Substitutions in a nanobody against a Eubacteriales protein

The target was the putative Se/S carrier protein-like domain-containing protein from Eubacteriales.

Target sequence: MRPKELRIIVTFETTTAAMAFESEAKKRQIAGRLIPVPREITAGCGLSFSAPIEEKEQIYNLIQQLQYQQVLELII

Starting nanobody, numbered sequentially along the chain: QLQLVESGGGLVQAGGSMRLSCAASRNVADNIVGWHRQAPGKQRELVAKIRGKDPYYADSVKGRFTISRDNTKNTVYLQMNSLKVEDTAVYYCAAYDFDENLYYWGQGTQVTVSS

Structure prediction before any mutation:
């Protein structure tokens, strides 16, 4: 079992927004992937983009250009 | 554990060129490896990353810097051309290991561009 780490989590209202975000992140070599929204955020369903905190600046650049719901920093 | 050791920094005149090397203690072919820099009084910023053969560059260095790798030597290079005074910074090598979900960082190498 891996130790938990500080991560940056982006949530989305739609699957389309999540997939667009992941696609653009891959082009920029951002270390991260789509995961189910962590239960620390909500009990509901949905997708989020999870990345190591070191990607924070690139993530903030993406959210200026793409649709998202919220951005959080979590230890998970 | 992964150790990263930068080399190649120093003093160079504006308009000049310099090549940085990042030697990894093990194979990093499957990792994202890249360079970040931190100038005095500023936050650390991305310079360039490479995964496989696919590079990505910050806008401020695009067209002037080239990242490359030699997987037989576990080494990643940053070729810096047309250097400007604003490129002065400590340059850090970083690698992301997908299995460990961890970034590893080198100690940094100083690059000073004089006018």
């Amino acid at each position: 079992m891996r130790p938990k780490e500080l991560r940056i989590i982006v949530t989305f209202e739609t699957t389309t927004a999540a997939m667009a975000f992941e696609s653009e992140a891959k082009k920029r070599q951002i270390a991260g992937r789509l995961i189910p929204v962590p239960r620390e955020i909500t009990a509901g369903c949905g997708l989020s983009f999870s990345a190591p905190i070191e990607e924070k600046e690139q993530i903030y650049n993406l959210i200026q250009q793409l649709q998202y719901q919220q951005v959080l920093e979590l230890i998970i | 554990q992964l150790q990263l050791v930068e080399s190649g920094g120093g003093l160079v005149q504006a308009g000049g060129s310099m090549r940085l090397s990042c030697a990894a203690s093990r194979n990093v072919a499957d990792n994202i490896v890249g360079w970040h820099r931190q100038a005095p009084g500023k936050q650390r910023e991305l310079v360039a990353k490479i995964r496989g053969k696919d590079p990505y560059y910050a806008d401020s260095v695009k067209g002037r810097f080239t990242i490359s790798r030699d997987n037989t030597k576990n080494t990643v290079y940053l070729q810096m051309n047309s250097l400007k005074v604003e490129d002065t910074a400590v340059y850090y090598c970083a690698a992301y290991d997908f299995d460990e979900n961890l970034y590893y960082w080198g100690q940094g190498t100083q690059v000073t561009v004089s006018s």

All structures and binding effects described here, however plausible, were predicted rather than measured.

The first step made Y103R in the nanobody's CDR3. The tyrosine lay against target P52, E54 and E55 and hydrogen-bonded to E55. The variant scored far below the start, which remained the working design. No reliable binding pose emerged. Although arginine might seem suited to the nearby glutamates, it probably could not replace the ring's broad packing surface.

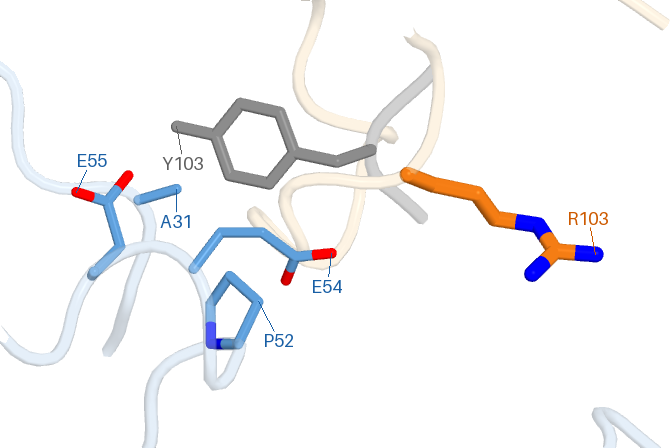
Y103R overlaid on the earlier pose, with the old side chain gray, the new one orange, and target A31, P52, E54 and E55 blue. Dashes in these pictures mark polar contacts in a single prediction; the text follows the consensus of the predictions, so the two can differ.

E100Y replaced a CDR3 glutamate that only grazed target R2 and E5. Predicted affinity was essentially unchanged, and E100 stayed. The tyrosine found no lasting partner, so its larger surface apparently went unused.

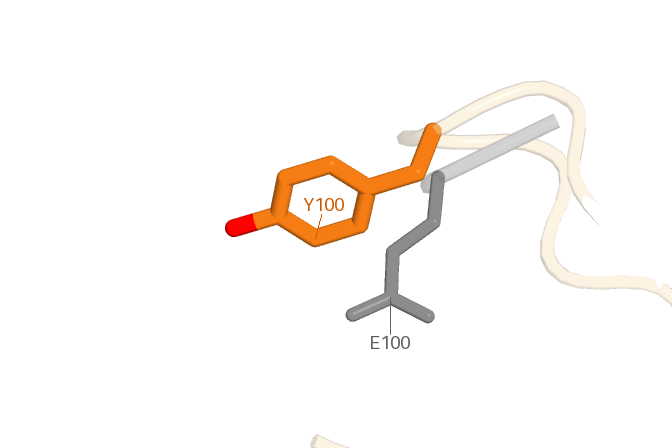
E100Y, with no target residue near enough to be drawn.

Next door, N101K changed an asparagine that rested against target R2. It was expected to reduce affinity sharply and was dropped. The complex could not be modelled with confidence. One plausible cause was repulsion between the lysine and the target's nearby R2, R7 and R33.

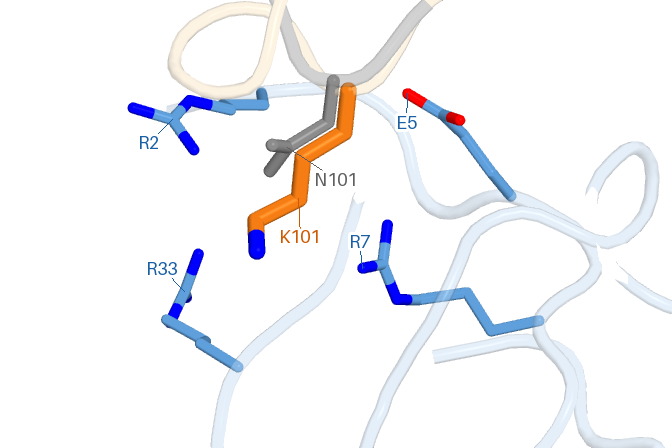
N101K overlaid on the earlier pose, near target R2, E5, R7 and R33.

In CDR2, Y56D replaced a tyrosine lying against target R28 and Q29. The variant scored about level with the working design and was not kept. The aspartate only brushed Q29. Elsewhere, binder R51 and Y96 gained hydrogen bonds while I32, L46 and N101 lost packing contacts, changes that may have offset one another.

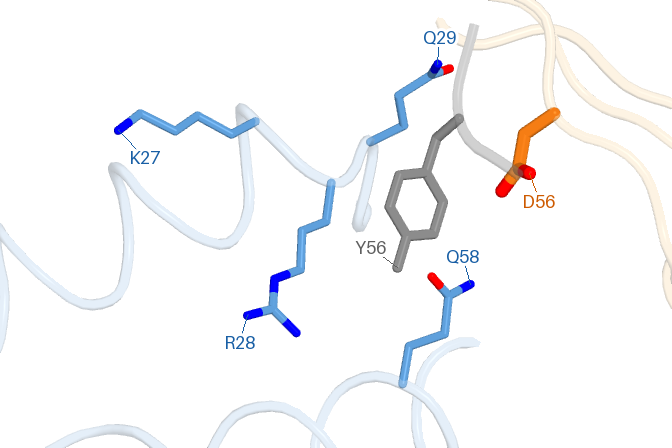
Y56D with target K27, R28, Q29 and Q58.

The next step paired I50T in CDR2 with L102R in CDR3. The isoleucine had no consistent target contact, and the leucine leaned on target E5. The pair scored above the start and became the working design. T50 lightly touched target Q29, and R102 lay against target R2. Binder Y96 gained a hydrogen bond to the backbone of target G32, binder F98 met target R33, and binder Y56 traded target R28 for Q58. CDR3 may have settled more favorably, but neither substitution could be credited alone.

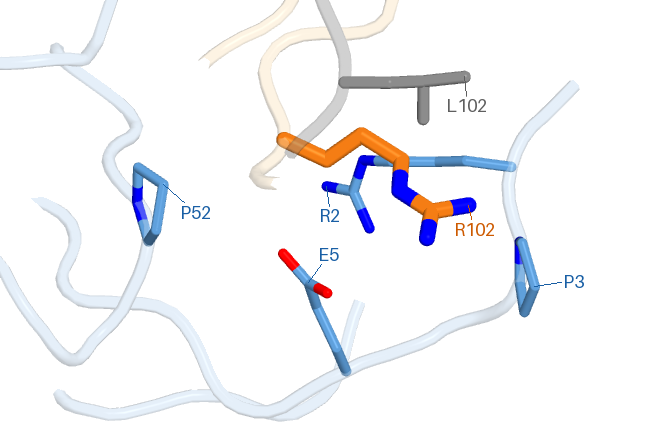
L102R, with the old binder overlaid on the new pose, near target R2, P3, E5 and P52.

Y103M replaced the CDR3 tyrosine that now covered target A31, P52 and E55 and hydrogen-bonded to E55. It was expected to reduce affinity, so Y103 stayed. Methionine kept only the P52 contact, and binder F98, E100 and N101 also lost contacts. The tyrosine therefore seemed to brace the loop as well as touch the target.

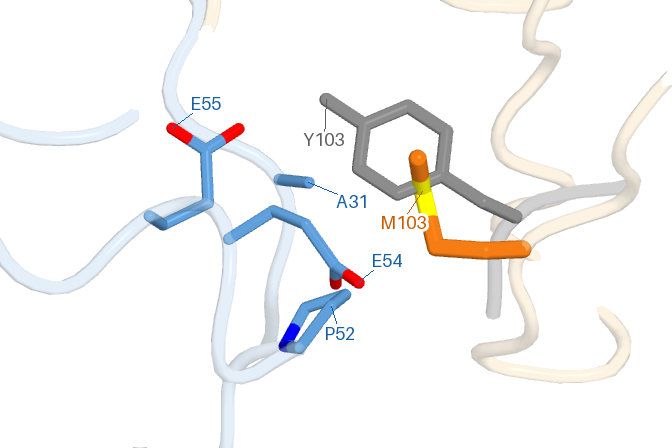
Y103M with target A31, P52, E54 and E55.

Y96T changed another CDR3 tyrosine, which sat against target A31 and P52 and hydrogen-bonded to the G32 backbone. The variant scored far below the working design and was discarded. It had no dependable pose. Threonine also carries a hydroxyl, but was probably too short to reach G32 or fill the space left by the ring.

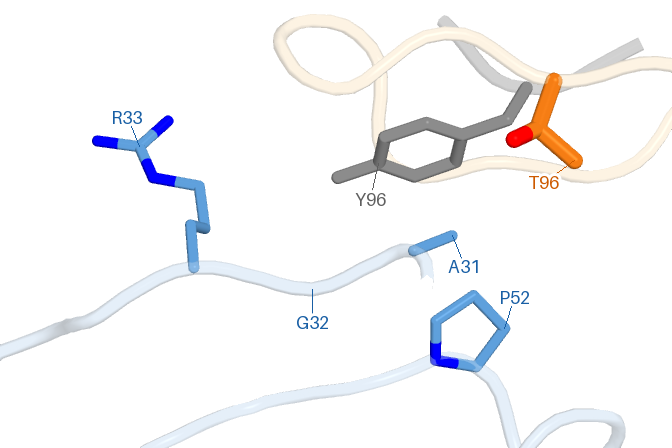
Y96T with target A31, G32, R33 and P52.

N101D and Y103M were then combined in CDR3. In the working design, N101 hydrogen-bonded to target R7 and the S50 backbone and lay along R33, while Y103 contacted target A31, P52 and E55. The pair was expected to reduce affinity and was set aside. D101 formed salt bridges with target R2, R7 and R33, but the S50 bond was gone, and M103 again reached only P52. Methionine alone had also been unfavorable, so the added charge pairing apparently failed to make up for the missing tyrosine.

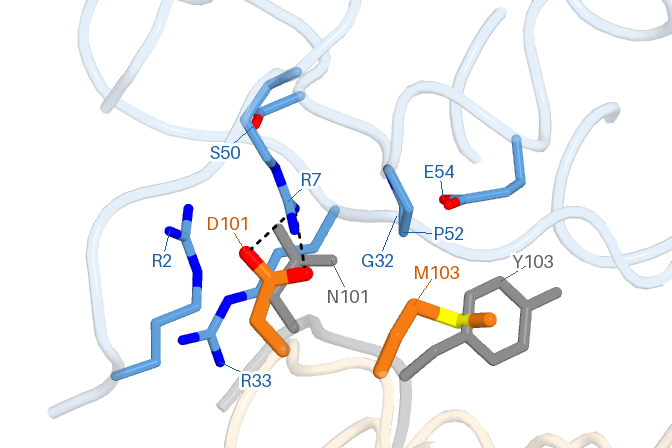
N101D and Y103M with target R2, R7, R33, S50 and P52.

R51G removed a CDR2 side chain from a residue that bonded to target Q29 through its backbone. This substitution was expected to enhance affinity and was carried forward. Glycine kept that bond, and neighboring G52 gained its own to Q29, although binder K49 lost one there. Binder R102 also gained a salt bridge with target E5. Glycine's small size and flexibility may have let the loop fit more closely around Q29.

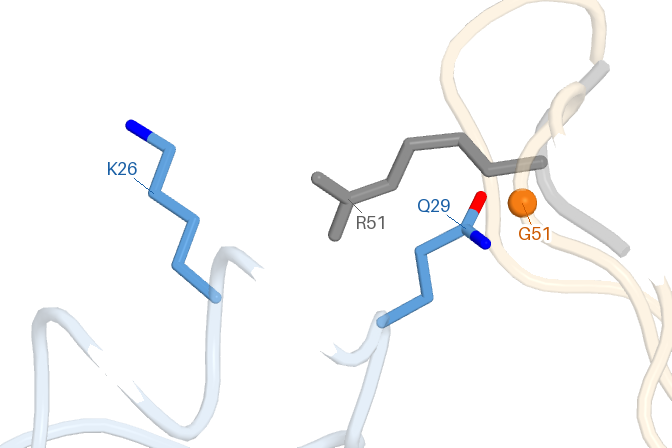
R51G with target K26 and Q29.

K53D reversed the charge of a CDR2 lysine that skimmed target Q29. The variant scored about the same as the working design, which kept K53. Aspartate made no persistent contact, suggesting that charge mattered little here. The bonds from binder G51 and G52 to Q29 disappeared, while the one from K49 returned.

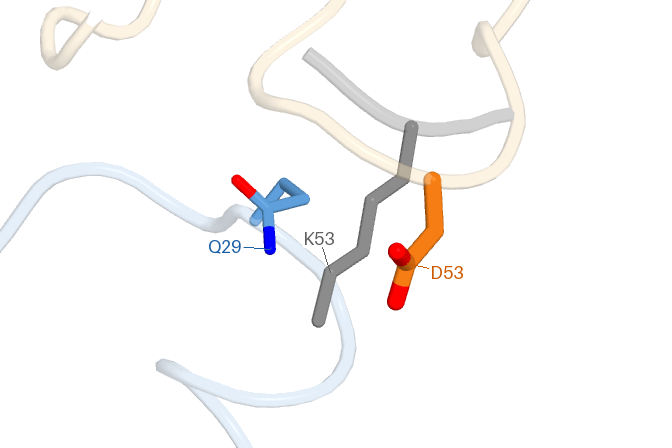
K53D with target Q29.

R102S shortened a CDR3 arginine that formed a salt bridge with target E5, bonded to the P3 backbone and lay against the similarly charged R2. Predicted affinity hardly moved, and R102 was retained. Serine hydrogen-bonded to E5. Relief from repulsion may have balanced the contacts it gave up.

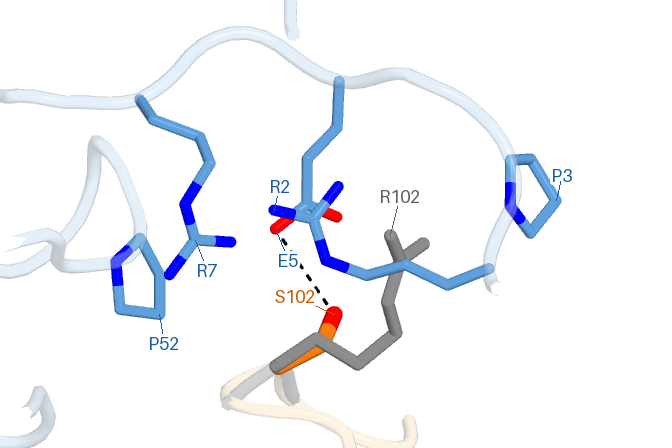
R102S with target R2, P3, E5, R7 and P52.

Another step joined G51N in CDR2 with Y103G in CDR3. G51 bonded through its backbone to target Q29, and Y103 spanned target A31, P52 and E55. Scoring far below the working design, this variant was left behind. N51 kept the backbone bond and added packing against Q29, but G103 had no stable contact. Earlier results at position 103 made the missing ring the likelier cause, though asparagine could have contributed.

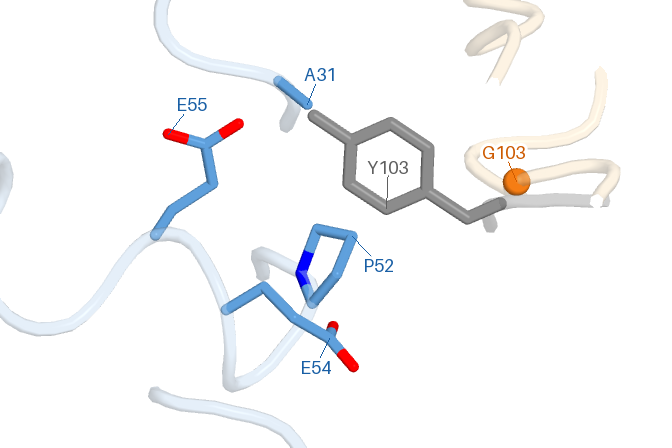
Y103G with target A31, P52, E54 and E55.

G51Y, made alone, replaced the same CDR2 glycine, whose only contact was its backbone bond to target Q29. The variant scored below the working design, so glycine stayed. Tyrosine preserved the bond and pressed against Q29, but binder I32 and G52 lost their contacts with that residue, and F98 lost its packing against target R33. As with arginine, bulk here seemed to hinder the fit of neighboring residues.

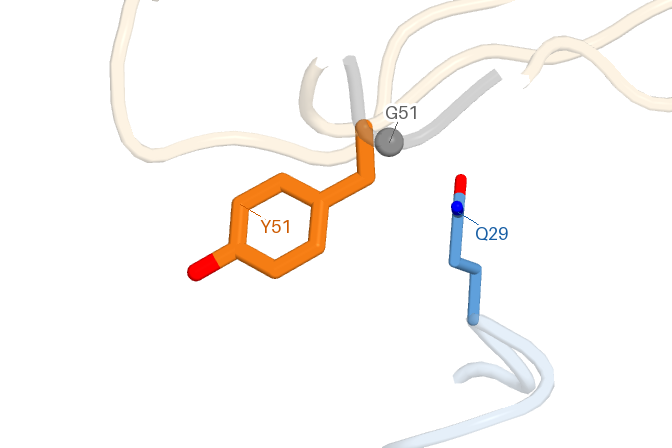
G51Y with target Q29.

Y56I revisited the CDR2 tyrosine, which by now hydrogen-bonded to target E57 and rested against Q58. It was expected to enhance affinity and entered the working design. Isoleucine made only glancing contact with target R28, Q29 and Q58, while binder K49 regained its bond to the Q29 backbone. That bond had also returned in variants that did not improve, so the contacts did not readily explain the gain.

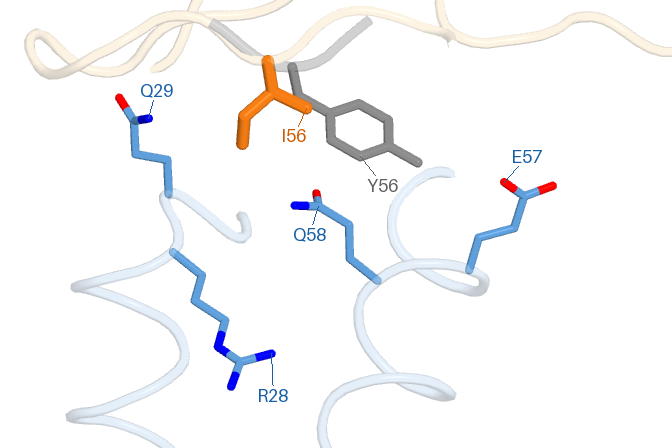
Y56I with target R28, Q29, E57 and Q58.

K49L in CDR2 was tried together with Y96F in CDR3. The lysine formed a salt bridge with target E55 and hydrogen bonds to Q58 and the Q29 backbone. The tyrosine covered target A31, G32 and P52 and bonded to the G32 backbone. The pair was expected to reduce affinity greatly and was rejected. The nanobody adopted a different pose, with L49 against target L47 and F96 against target I35 and P36. The lost polar groups had probably helped set its orientation, though their separate roles were unresolved.

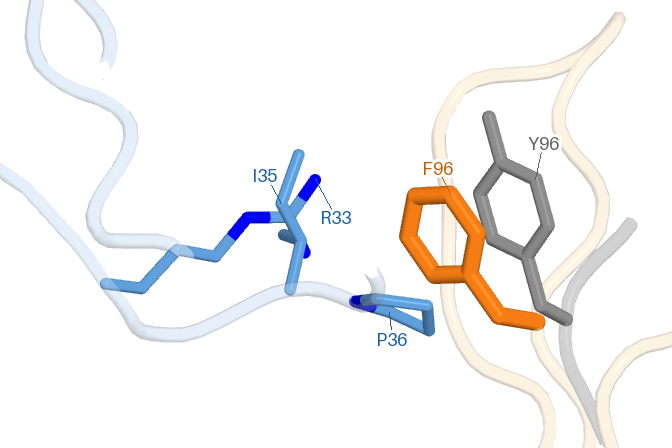
Y96F, with the old binder overlaid on the new pose, near target R33, I35 and P36.

I56Y in CDR2 was paired with F98S in CDR3. The isoleucine grazed target R28, Q29 and Q58, while the phenylalanine lay against target R33 and also made a backbone hydrogen bond to it. The variant scored below the working design and was not adopted. Y56 rested against Q58, and S98 kept the backbone bond but lost the packing. Binder Y96 also stopped packing against target G32. Undoing Y56I might alone have explained the decline, so the value of the F98 ring remained uncertain.

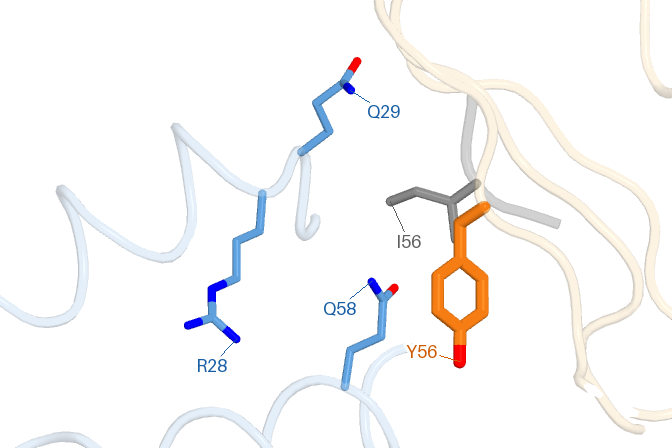
I56Y with target R28, Q29 and Q58.

The best design overall carried I50T, R51G, Y56I and L102R. It scored far above the start, and its interface was predicted with confidence.

Final sequence: QLQLVESGGGLVQAGGSMRLSCAASRNVADNIVGWHRQAPGKQRELVAKTGGKDPIYADSVKGRFTISRDNTKNTVYLQMNSLKVEDTAVYYCAAYDFDENRYYWGQGTQVTVSS

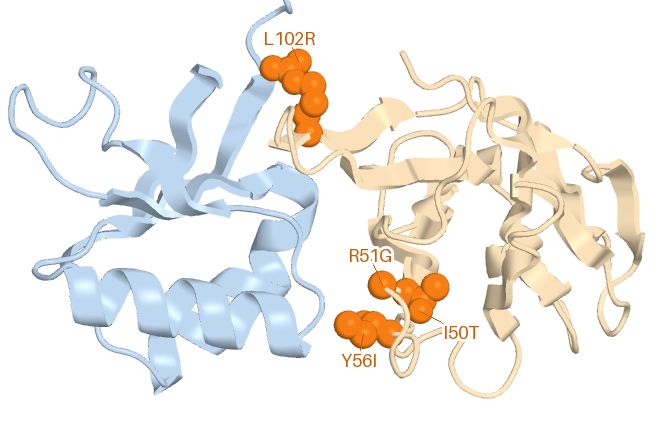
The whole final complex, with the target pale blue, the binder pale orange and the side chains that differ from the start as orange spheres.

For this target, the predictions favored tyrosines at binder positions 96 and 103, with their rings against target A31 and P52 and hydrogen bonds to the G32 backbone and E55, respectively. Binder N101 supplied a small, neutral polar group beside target R7, R33 and S50, while F98 lay against R33. Positive side chains suited the target's acidic helix, where binder K49 paired with E55 and framework R44 with E54, although neither was tested alone.

Around target Q29, the predictions favored backbone hydrogen bonds from binder residues 51 to 54, with glycine at 51, and isoleucine over tyrosine at nearby 56. Positions 53, 100 and 102 tolerated the alternatives tried. The changes to avoid, on predicted affinity, were replacing either key tyrosine, putting lysine at 101 among the target's arginines, adding bulk at 51, and stripping the polar groups from 49 and 96 together.